# Substitutions in a minibinder against a pentapeptide repeat protein

The starting design is a 69-residue minibinder with two helices joined by a loop. Its target is a pentapeptide repeat-containing protein from a Bacteroidales bacterium, possibly one domain of it.

Target sequence: MIEDQKISNIDFRGQALEDEYNNCTFINCNFSEMQIKEVVFEDCKFELCNFSLAKMDAFWRDVQFKECKLTGANFTKINPFSTFSFEQSNLQYAIFVKTKLKNTKFITCNLQEADFTQTDLTMAQFNNCDLQRTIFSNTNLEKADLTTSHNYIIDPNNNTIRKARFSKYGLSGLLLSFGIIIEDVD

Starting binder sequence: GEEEEELIKELEGYLKAFVNYMKWLIIKYKDAKINKPGKAEKYRRYMIGAVKALIDFLEEMAEKFEALN

A model of the two together, with the target as the first chain:
């Protein structure tokens, strides 16, 4: 077990991970394309780290990602009791299919083409996120907050949006799945 | 059918994950009481939260199994 350490500028590809990291901060480390498994990260922060195409097959408890590259990262085999927050991170193409992400915060993230099919996002917060072509299919967004996020298309008939919050400027994203044409006629 | 098999797999996987998480929490709690007393309450709260999450999950699964009719 590694505890209370600052770990910087390490390329972890081809290296064995310890079985547990507790209250560690990883700065500018490379985990890209790794299968990250059989490890617990508790109270860890990842800053400026590269997780591109990584398989996130571990237990992530109270983990924060800040300014990370998570492009195409696969979260589908995380321990279901994992908890995250993401800030200023690139999650384009990230895969969250069938995960439990209740109360998860995404702050100023690129979520373009991320996949939330069958994901529990109850009470999740999408603060100033780009949701262009983000997949919401059979997604639970009950009480989720999307008021400051952009470019989403969410079919109300195929997703749970009860008590979800939207700004009036994003409401067209709930209607476009009907195939309507929206004209700017101001 | 295939929907029933998928639900059974989901139930089994979640229960296994819950047991493993509770075992980990119990170890962390016992260690914290001895070596890091300020953290013991955190792990106790996590155990409570895990039990509440299991209750919610089991209710959801019961509804899904009923819907297979």
């Amino acid at each position: 077990m590694i505890e209370d350490q600052k770990i910087s500028n390490i390329d972890f590809r081809g290296q064995a991970l310890e079985d547990e990291y507790n209250n560690c901060t990883f700065i500018n480390c490379n985990f890209s394309e790794m299968q990250i498994k059989e490890v617990v990260f508790e109270d860890c922060k990842f800053e400026l780290c590269n997780f591109s195409l990584a398989k996130m097959d571990a237990f992530w408890r109270d983990v924060q990602f800040k300014e990370c590259k998570l492009t195409g990262a696969n979260f589908t085999k995380i321990n279901p009791f994992s908890t995250f927050s993401f800030e200023q991170s690139n999650l384009q193409y990230a895969i969250f299919v069938k995960t439990k992400l209740k109360n998860t915060k995404f702050i100023t993230c690129n979520l373009q083409e991320a996949d939330f099919t069958q994901t529990d996002l109850t009470m999740a917060q999408f603060n100033n996120c780009d949701l262009q072509r983000t997949i919401f299919s059979n997604t639970n967004l009950e009480k989720a907050d999307l008021t400051t996020s952009h470019n989403y298309i969410i079919d109300p008939n195929n997703n749970t949006i009860r008590k979800a919050r939207f700004s009036k400027y994003g409401l067209s994203g709930l209607l476009l799945s009907f195939g309507i044409i929206i004209e700017d006629v101001d | 059918g295939e929907e029933e098999e998928e639900l059974i797999k989901e139930l089994e996987g979640y229960l296994k994950a819950f047991v493993n998480y509770m075992k980990w929490l119990i170890i962390k709690y016992k260690d914290a009481k001895i070596n890091k007393p300020g953290k013991a309450e955190k792990y106790r709260r996590y155990m409570i939260g895990a039990v509440k999450a299991l209750i919610d999950f089991l209710e959801e699964m019961a509804e899904k199994f009923e819907a297979l009719n």

All structures and outcomes here come from computation, and none from a laboratory measurement.

The binder's first helix lays mostly aromatic side chains across the target's strands and loops. Y14 rests on the target's P80, F81 and K100, A17 on P80, and F18 on F81. Y21 lies against the target's F59, R61 and F81 and hydrogen-bonds to R61, while W24 covers V40, E42 and F59. At either end of this row, the binder's E6 pairs with the target's K98, and its K28 with E20 and E42.

In the binder's loop, K36 reaches the target's E3. The second helix is more polar in its contacts: K42 forms salt bridges with the target's E42 and D43, Y43 touches and hydrogen-bonds to E42, and Y46 hydrogen-bonds to D62. Farther along, the binder's D56 pairs with the target's K102, and its F57 leans on K100.

Each candidate is made from the current lead, the best design so far, and compared with it. Substitutions always refer to the binder.

## Y46F

Does Y46F improve the predicted fit to the target?

Result: No, predicted binding worsens. Y46, on the second helix, hydrogen-bonds to the target's D62. Phenylalanine keeps the ring but lacks the hydroxyl, and the candidate cannot be placed on the target with confidence. A purely nonpolar ring is probably a poor neighbour for the charged residues here.

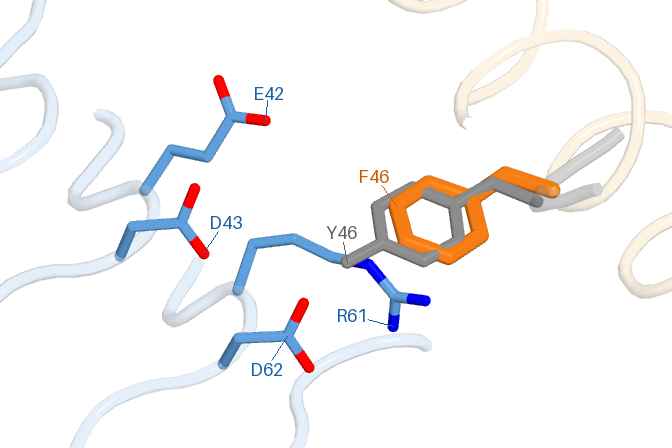
Y46F beside the target's E42, D43, R61 and D62, with the old side chain in gray, the new one in orange and target residues in blue. Throughout, dashed lines are the polar contacts of just the one model drawn; the text counts only contacts that most of the models share.

## E6Y/A50E

If E6Y/A50E were built, would it be expected to outbind the current lead?

Result: Probably not; it would fall far short. Tyrosine cannot reproduce E6's salt bridge with the target's K98. On the second helix, A50 only grazes the target's F81, and glutamate brings bulk and charge toward that ring. Either could hurt, but no reliable binding arrangement emerges to tell them apart.

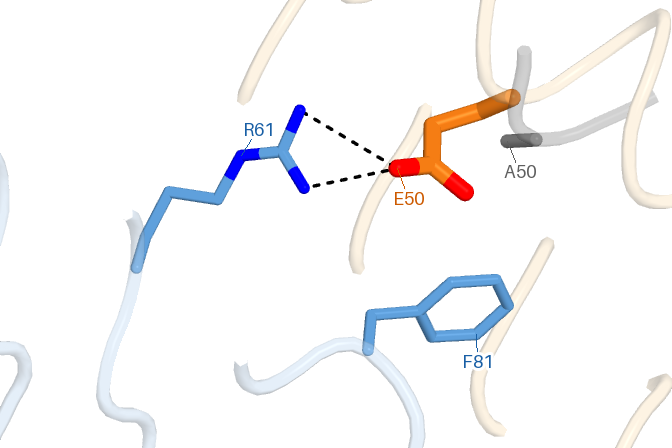
A50E with the target's R61 and F81.

## F18L/Y21W/K36R

Does F18L/Y21W/K36R hold the target more tightly in the model?

Result: Seemingly not; its grip loosens greatly. Leucine removes the ring that F18 sets against the target's F81, and tryptophan asks for more room where Y21 meets F59, R61 and F81. Arginine keeps the charge that K36 offers the target's E3. The aromatic changes look the likelier culprits, though the candidate's position is too uncertain to confirm this.

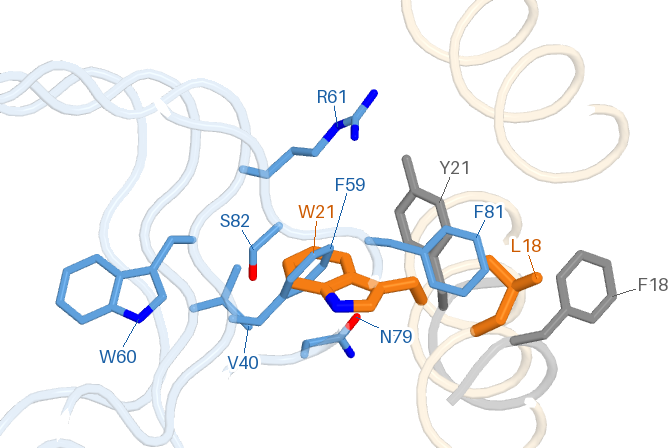
Y21W and F18L, laid onto the earlier design's pose, near target residues including F59, R61 and F81.

## Y14W/K28T/Y43T

Is Y14W/K28T/Y43T predicted to complement the target better?

Result: No, predicted binding is far worse. Tryptophan enlarges the ring lying on the target's P80, F81 and K100. Threonine lacks the charge K28 uses to pair with the target's E20 and E42, and the reach Y43 uses to meet E42. With the modelled complex now unreliable, the damage cannot be assigned to any one substitution.

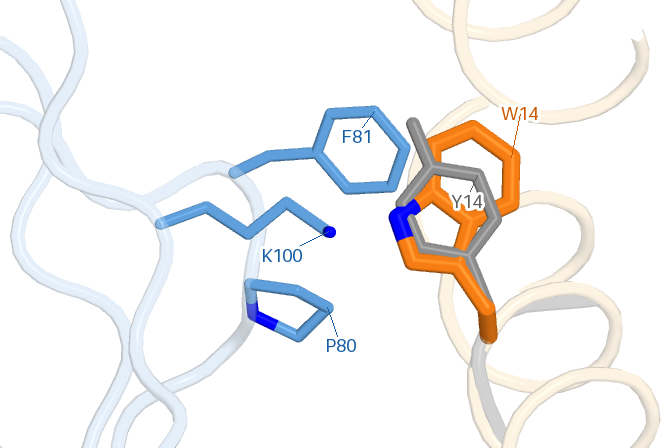
Y14W with the target's P80, F81 and K100.

## Y46S

Would a binder carrying Y46S be expected to beat the current lead?

Result: Probably not; they would be about even. Serine trades the hydrogen bond to the target's D62 for one to R61, and the binder's W24 gains contact with R61 too. Set beside Y46F, this suggests that a polar group matters more at position 46 than a ring does. The starting design remains the lead.

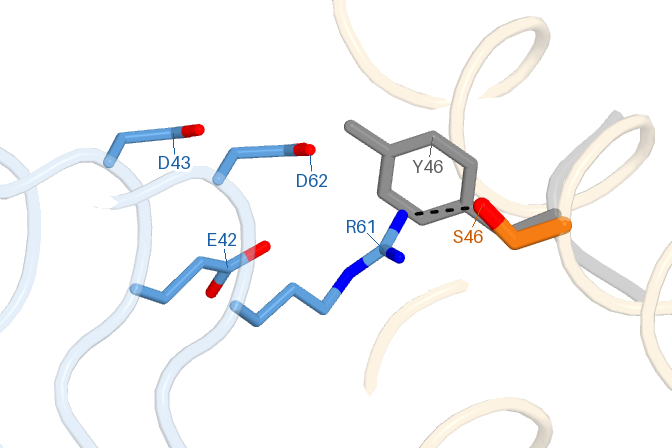
Y46S among the target's E42, D43, R61 and D62.

## Y46R

Is the predicted hold on the target tighter with Y46R?

Result: Seemingly yes. In place of tyrosine's hydrogen bond, the long, positive arginine forms salt bridges with the target's E42, D43 and D62. The binder's K39 also finds the target's E3.

There are costs: the binder's K28 and K42 lose their pairing with E42, and R46 sits near the target's similarly charged R61. Engaging the acidic cluster appears to outweigh them. Y46R is carried forward.

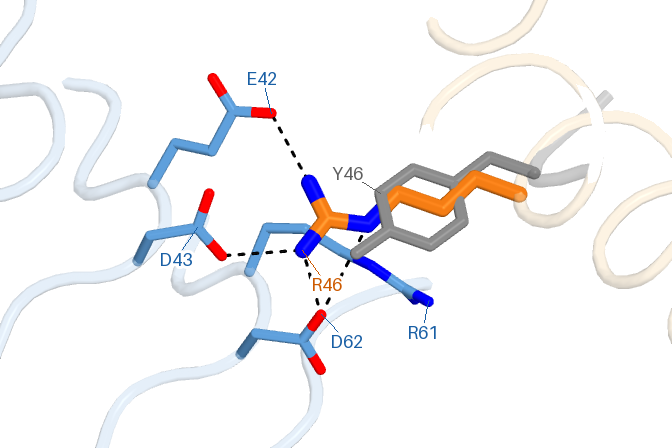
Y46R among the target's E42, D43, R61 and D62.

## Y14F/F57M/E60G

Does Y14F/F57M/E60G make for a better modelled interface?

Result: No, predicted binding worsens. F14 keeps tyrosine's contacts with the target's P80, F81 and K100, so the visible losses lie on the second helix. M57 only brushes K100, where phenylalanine lay against it. Glycine removes the salt bridge that E60 makes with K100 in the current lead, and it also tends to destabilize helices. A looser hold around that lysine is a plausible explanation.

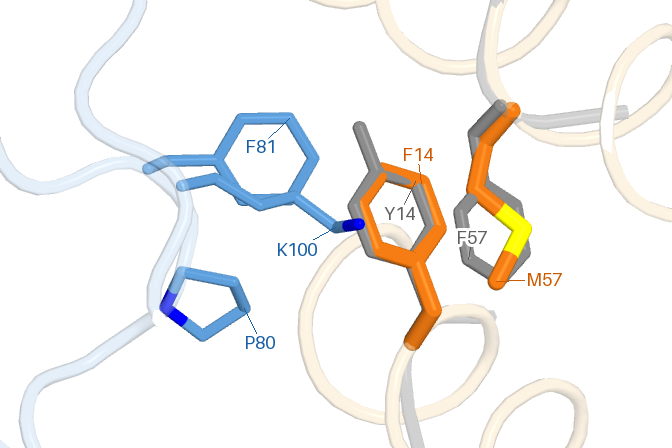
Y14F and F57M with the target's P80, F81 and K100.

## Y21F/R46D

Assuming Y21F/R46D were made, would its predicted binding surpass the current lead's?

Result: Most likely, yes. F21 gives up the hydrogen bond to the target's R61 but still lies against F59, R61 and F81. Reversing the charge at position 46 forfeits the salt bridges to the acidic cluster and puts aspartate near the target's D62, yet turns R61 from a repelling neighbour into a partner.

Nearby, the binder's W24 gains contact with R61 and its K28 recovers E42. Its K39 moves from E3 to D43, which K42 releases. The target's mixed charges seem able to accommodate either sign at position 46, although neither substitution can be credited alone. Both are carried forward.

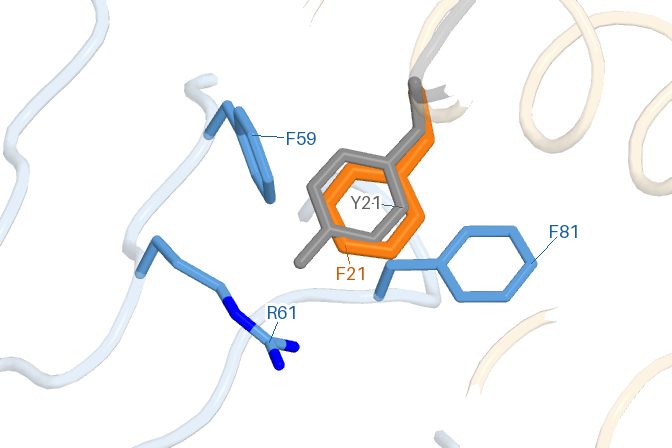
Y21F with the target's F59, R61 and F81.

## E6T/A50D/E60K

Does the model give E6T/A50D/E60K a firmer grip on the target?

Result: Seemingly not; the grip is much looser. D50 gains a salt bridge with the target's R61, but K60 loses the one with K100, and T6 drops what was only a faint contact with K98. Other links also go: the binder's Y14 with P80, A17 with F81, and D56 with K102.

Aspartate beside the target's F81, or a positive charge facing K100, may unsettle this end of the interface. A new salt bridge does not guarantee a better design.

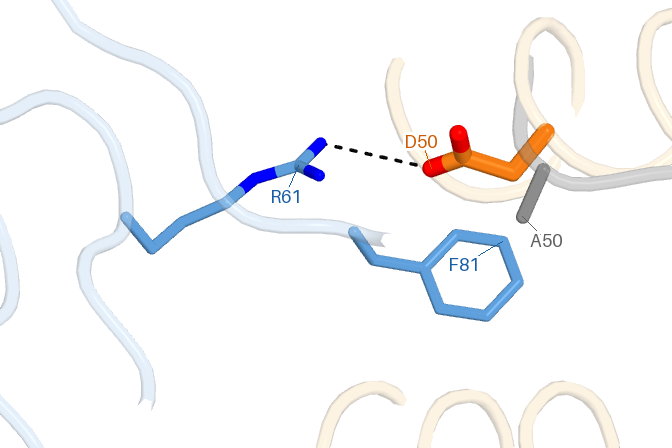
A50D with the target's R61 and F81.

## A17I/W24Y/K36W

Does A17I/W24Y/K36W improve computed complementarity with the target?

Result: No, predicted binding falls sharply, and the model finds no dependable placement. A17 sits against the target's P80 and F81, where branched isoleucine may not fit. Tyrosine offers less surface than W24 spreads over V40, E42, F59 and R61. Tryptophan in the loop cannot replace K36's salt bridge with the target's E3. Any of these could contribute.

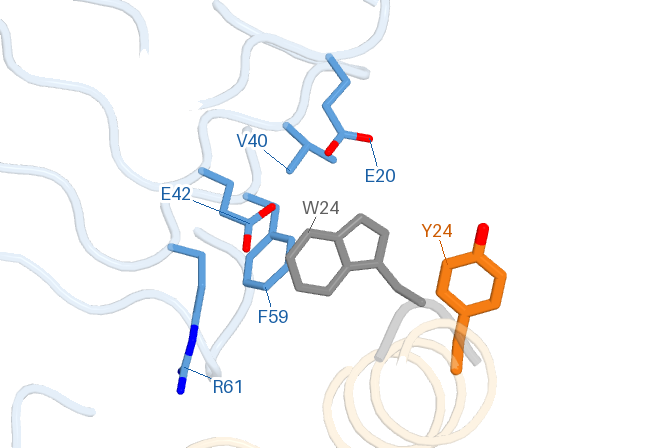
W24Y, laid onto the earlier design's pose, with the target's E20, V40, E42, F59 and R61.

## R45M/E63R

Would R45M/E63R, once built, be expected to outdo the current lead?

Result: Probably not; the two would be roughly level. Neither second-helix position keeps steady contact with the target before or after, which may be why removing one charge and reversing another matters so little. The lead is unchanged.

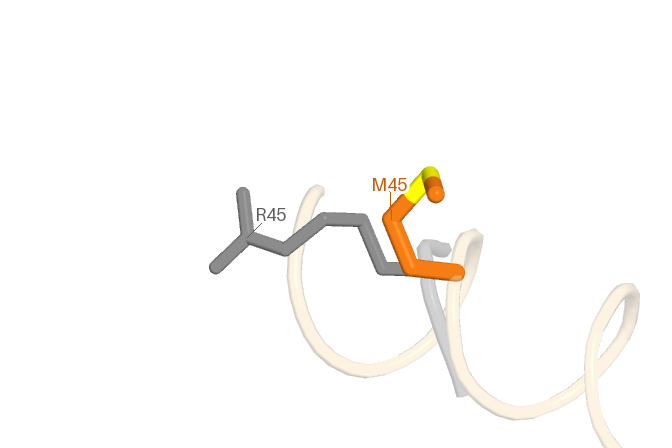
R45M, with no target residue close enough to be drawn.

## A17L/F21L/W24Y

Is A17L/F21L/W24Y predicted to cling to the target more tightly?

Result: Seemingly not; its hold is far weaker. Leucine adds bulk at position 17, beside the target's P80 and F81, and removes the ring at position 21 that lies on F59, R61 and F81. Tyrosine again shrinks the broad W24 contact. No trustworthy complex results. As with A17I/W24Y/K36W, a larger residue 17 and a smaller residue 24 arrive together, so their effects remain entangled.

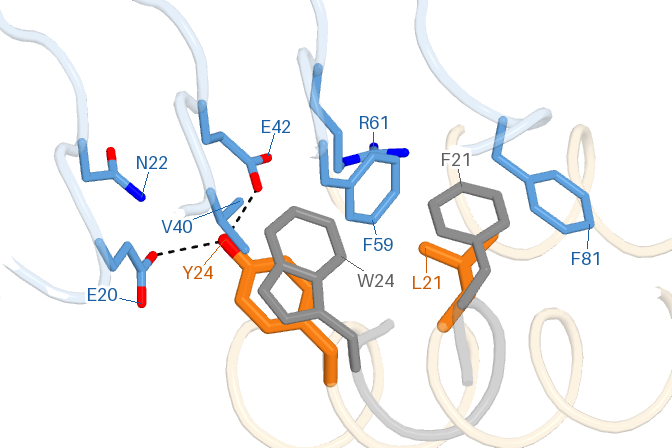
W24Y and F21L near target residues including V40, E42, F59, R61 and F81.

## K39N/K42L/E60K

Does K39N/K42L/E60K suit the target's surface better in the model?

Result: No, predicted binding is much worse, and how the candidate sits is unclear. In the lead, the binder's K39 pairs with the target's E42 and D43, and its K42 with E42 and D62. Neutral replacements cannot make those salt bridges, while E60K turns a partner of the target's K100 into a like charge. These losses probably exceed any relief from removing K42's charge near the target's R61.

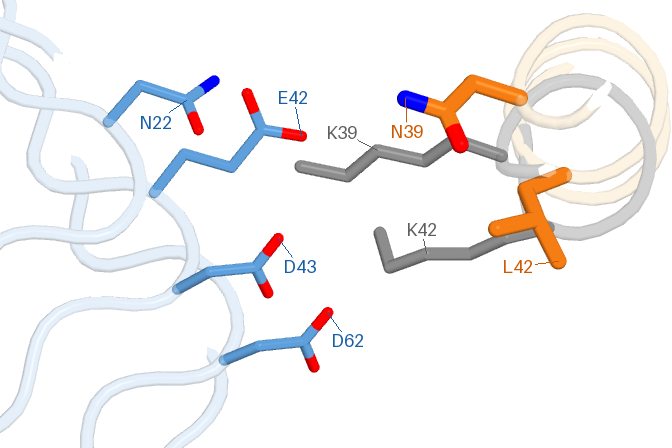
K42L and K39N with the target's N22, E42, D43 and D62.

## K16Q

Would K16Q be expected to bind better than the current lead?

Result: Probably not; they would be about equal. Neither lysine nor glutamine at this first-helix position stays in touch with the target. The binder's distant D56 loses its salt bridge with the target's K102 at no evident cost. The lead stays as it is.

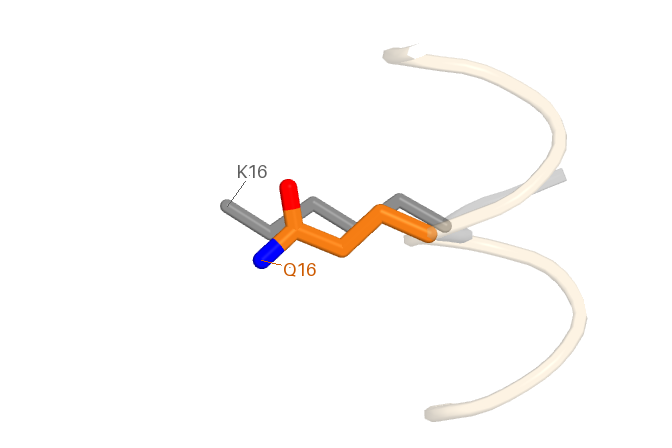
K16Q, with no target residue near enough to show.

## Y14E/A17W/Y43R

Does Y14E/A17W/Y43R grip the target harder in the prediction?

Result: Seemingly not; its grip slackens a great deal. E14 forms a salt bridge with the target's K100 but abandons tyrosine's packing on P80 and F81. Bulky W17 touches N79 and P80 instead of P80 and F81. R43 replaces tyrosine's packing and hydrogen bond at the target's E42 with a salt bridge.

The binder's W24 also loses R61, K28 loses E42, and D56 loses K102. The new charge pairs appear to be poor compensation for close nonpolar contact.

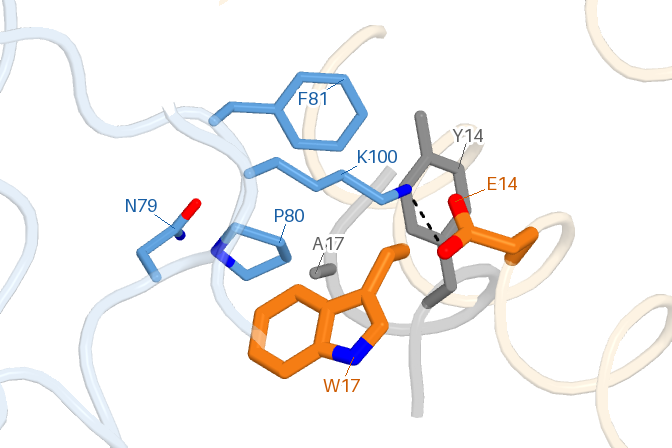
A17W and Y14E with the target's N79, P80, F81 and K100.

## K16Q/N69Q

Is the computed fit to the target better with K16Q/N69Q?

Result: No, predicted binding is essentially unchanged. Position 16 again makes no lasting contact, and neither does the binder's last residue, whose amide side chain merely lengthens. The lead is retained.

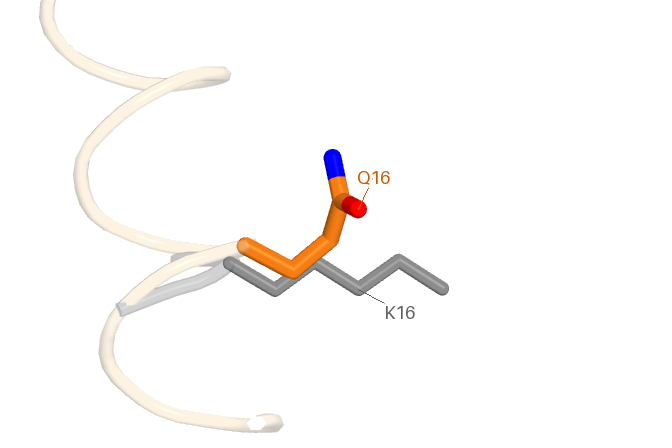
K16Q in this candidate, with no target residue within drawing range.

## I8T/K16Q/I26T

If I8T/K16Q/I26T were made, would the model favor it over the current lead?

Result: Most likely, yes. None of these first-helix positions has steady contact with the target before or after, so contacts do not explain the gain. Threonine is branched like isoleucine but smaller and more polar, and might influence how the helices settle. K16Q made no clear difference alone, which points to one or both threonines or to the combination. All three substitutions are carried forward.

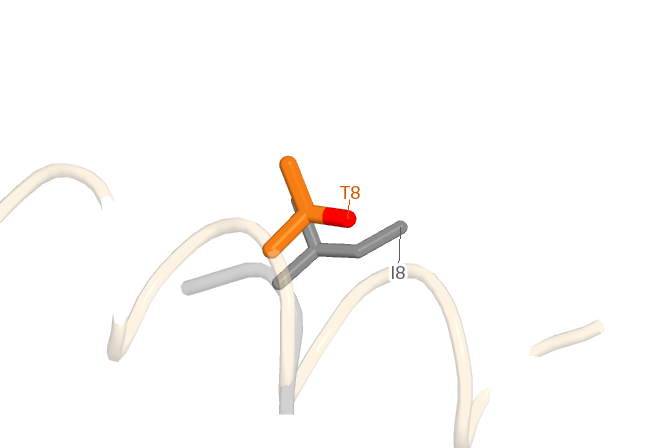
I8T, with no target residue close enough to appear.

## K28L/A53Q

Does K28L/A53Q keep a tighter predicted hold on the target?

Result: Seemingly not; its grip loosens. Leucine gives up K28's salt bridges with the target's E20 and E42. On the second helix, Q53 rests on the target's F81, which alanine only skimmed, and hydrogen-bonds to the backbone of P80.

The binder's W24 gains a hydrogen bond to E20, its A50 settles against F81, and its K42 moves away from R61. However, its Y14 and F57 both lose contact with the target's K100. The lost salt bridges and packing seem to outweigh the additions.

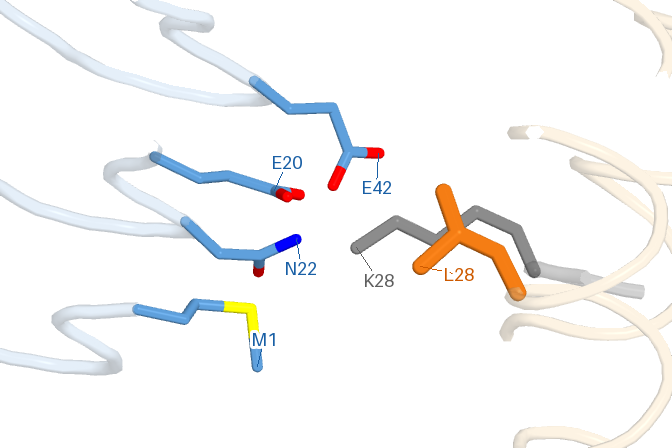
K28L with the target's M1, E20, N22 and E42.

## The final design

The best design is the I8T/K16Q/I26T candidate, which differs from the start by I8T/K16Q/Y21F/I26T/Y46D. Its predicted binding is far better than the starting design's, and its interface is modelled with confidence.

Final binder sequence: GEEEEELTKELEGYLQAFVNFMKWLTIKYKDAKINKPGKAEKYRRDMIGAVKALIDFLEEMAEKFEALN

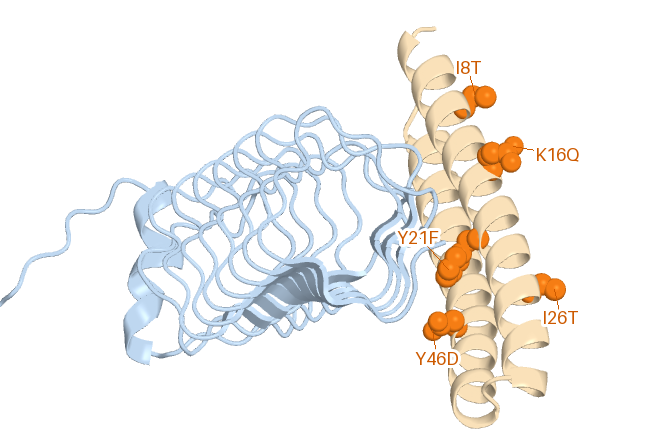
The whole final complex, with the target in pale blue, the binder in pale orange and side chains that differ from the start as orange spheres.

## What this target wants from a binder

The predictions favor a row of aromatic side chains on the binder's first helix. Y14 and F18 meet the target's loop around P80 and F81, F21 lies on F59, R61 and F81, and W24 spans V40, E42, F59 and R61. Small residues appear to suit binder positions 17 and 50, next to the target's F81.

Around this core, the predictions favor matched charges. The binder's K28, K36, K39 and K42 face the target's acidic E3, E20, E42, D43 and D62, with Y43 adding packing and a hydrogen bond at E42. At the other end, the binder's E60 and F57 engage the target's K100, and D56 reaches K102, though that pairing seems dispensable.

Binder position 46 appears to need a polar or charged side chain. Serine matches tyrosine, arginine improves on it, and aspartate paired with the target's R61 does better still in the company of F21. Phenylalanine is disfavored there. Away from the interface, T8, Q16 and T26 are favored as a set, for reasons the contacts do not reveal.

The predictions argue against resizing the core rings, enlarging position 17, placing an acid at position 50, removing the lysines that face the target's acids, or losing the acid at position 60. These warnings come from combined substitutions, so they are firmer as a pattern than for any single residue.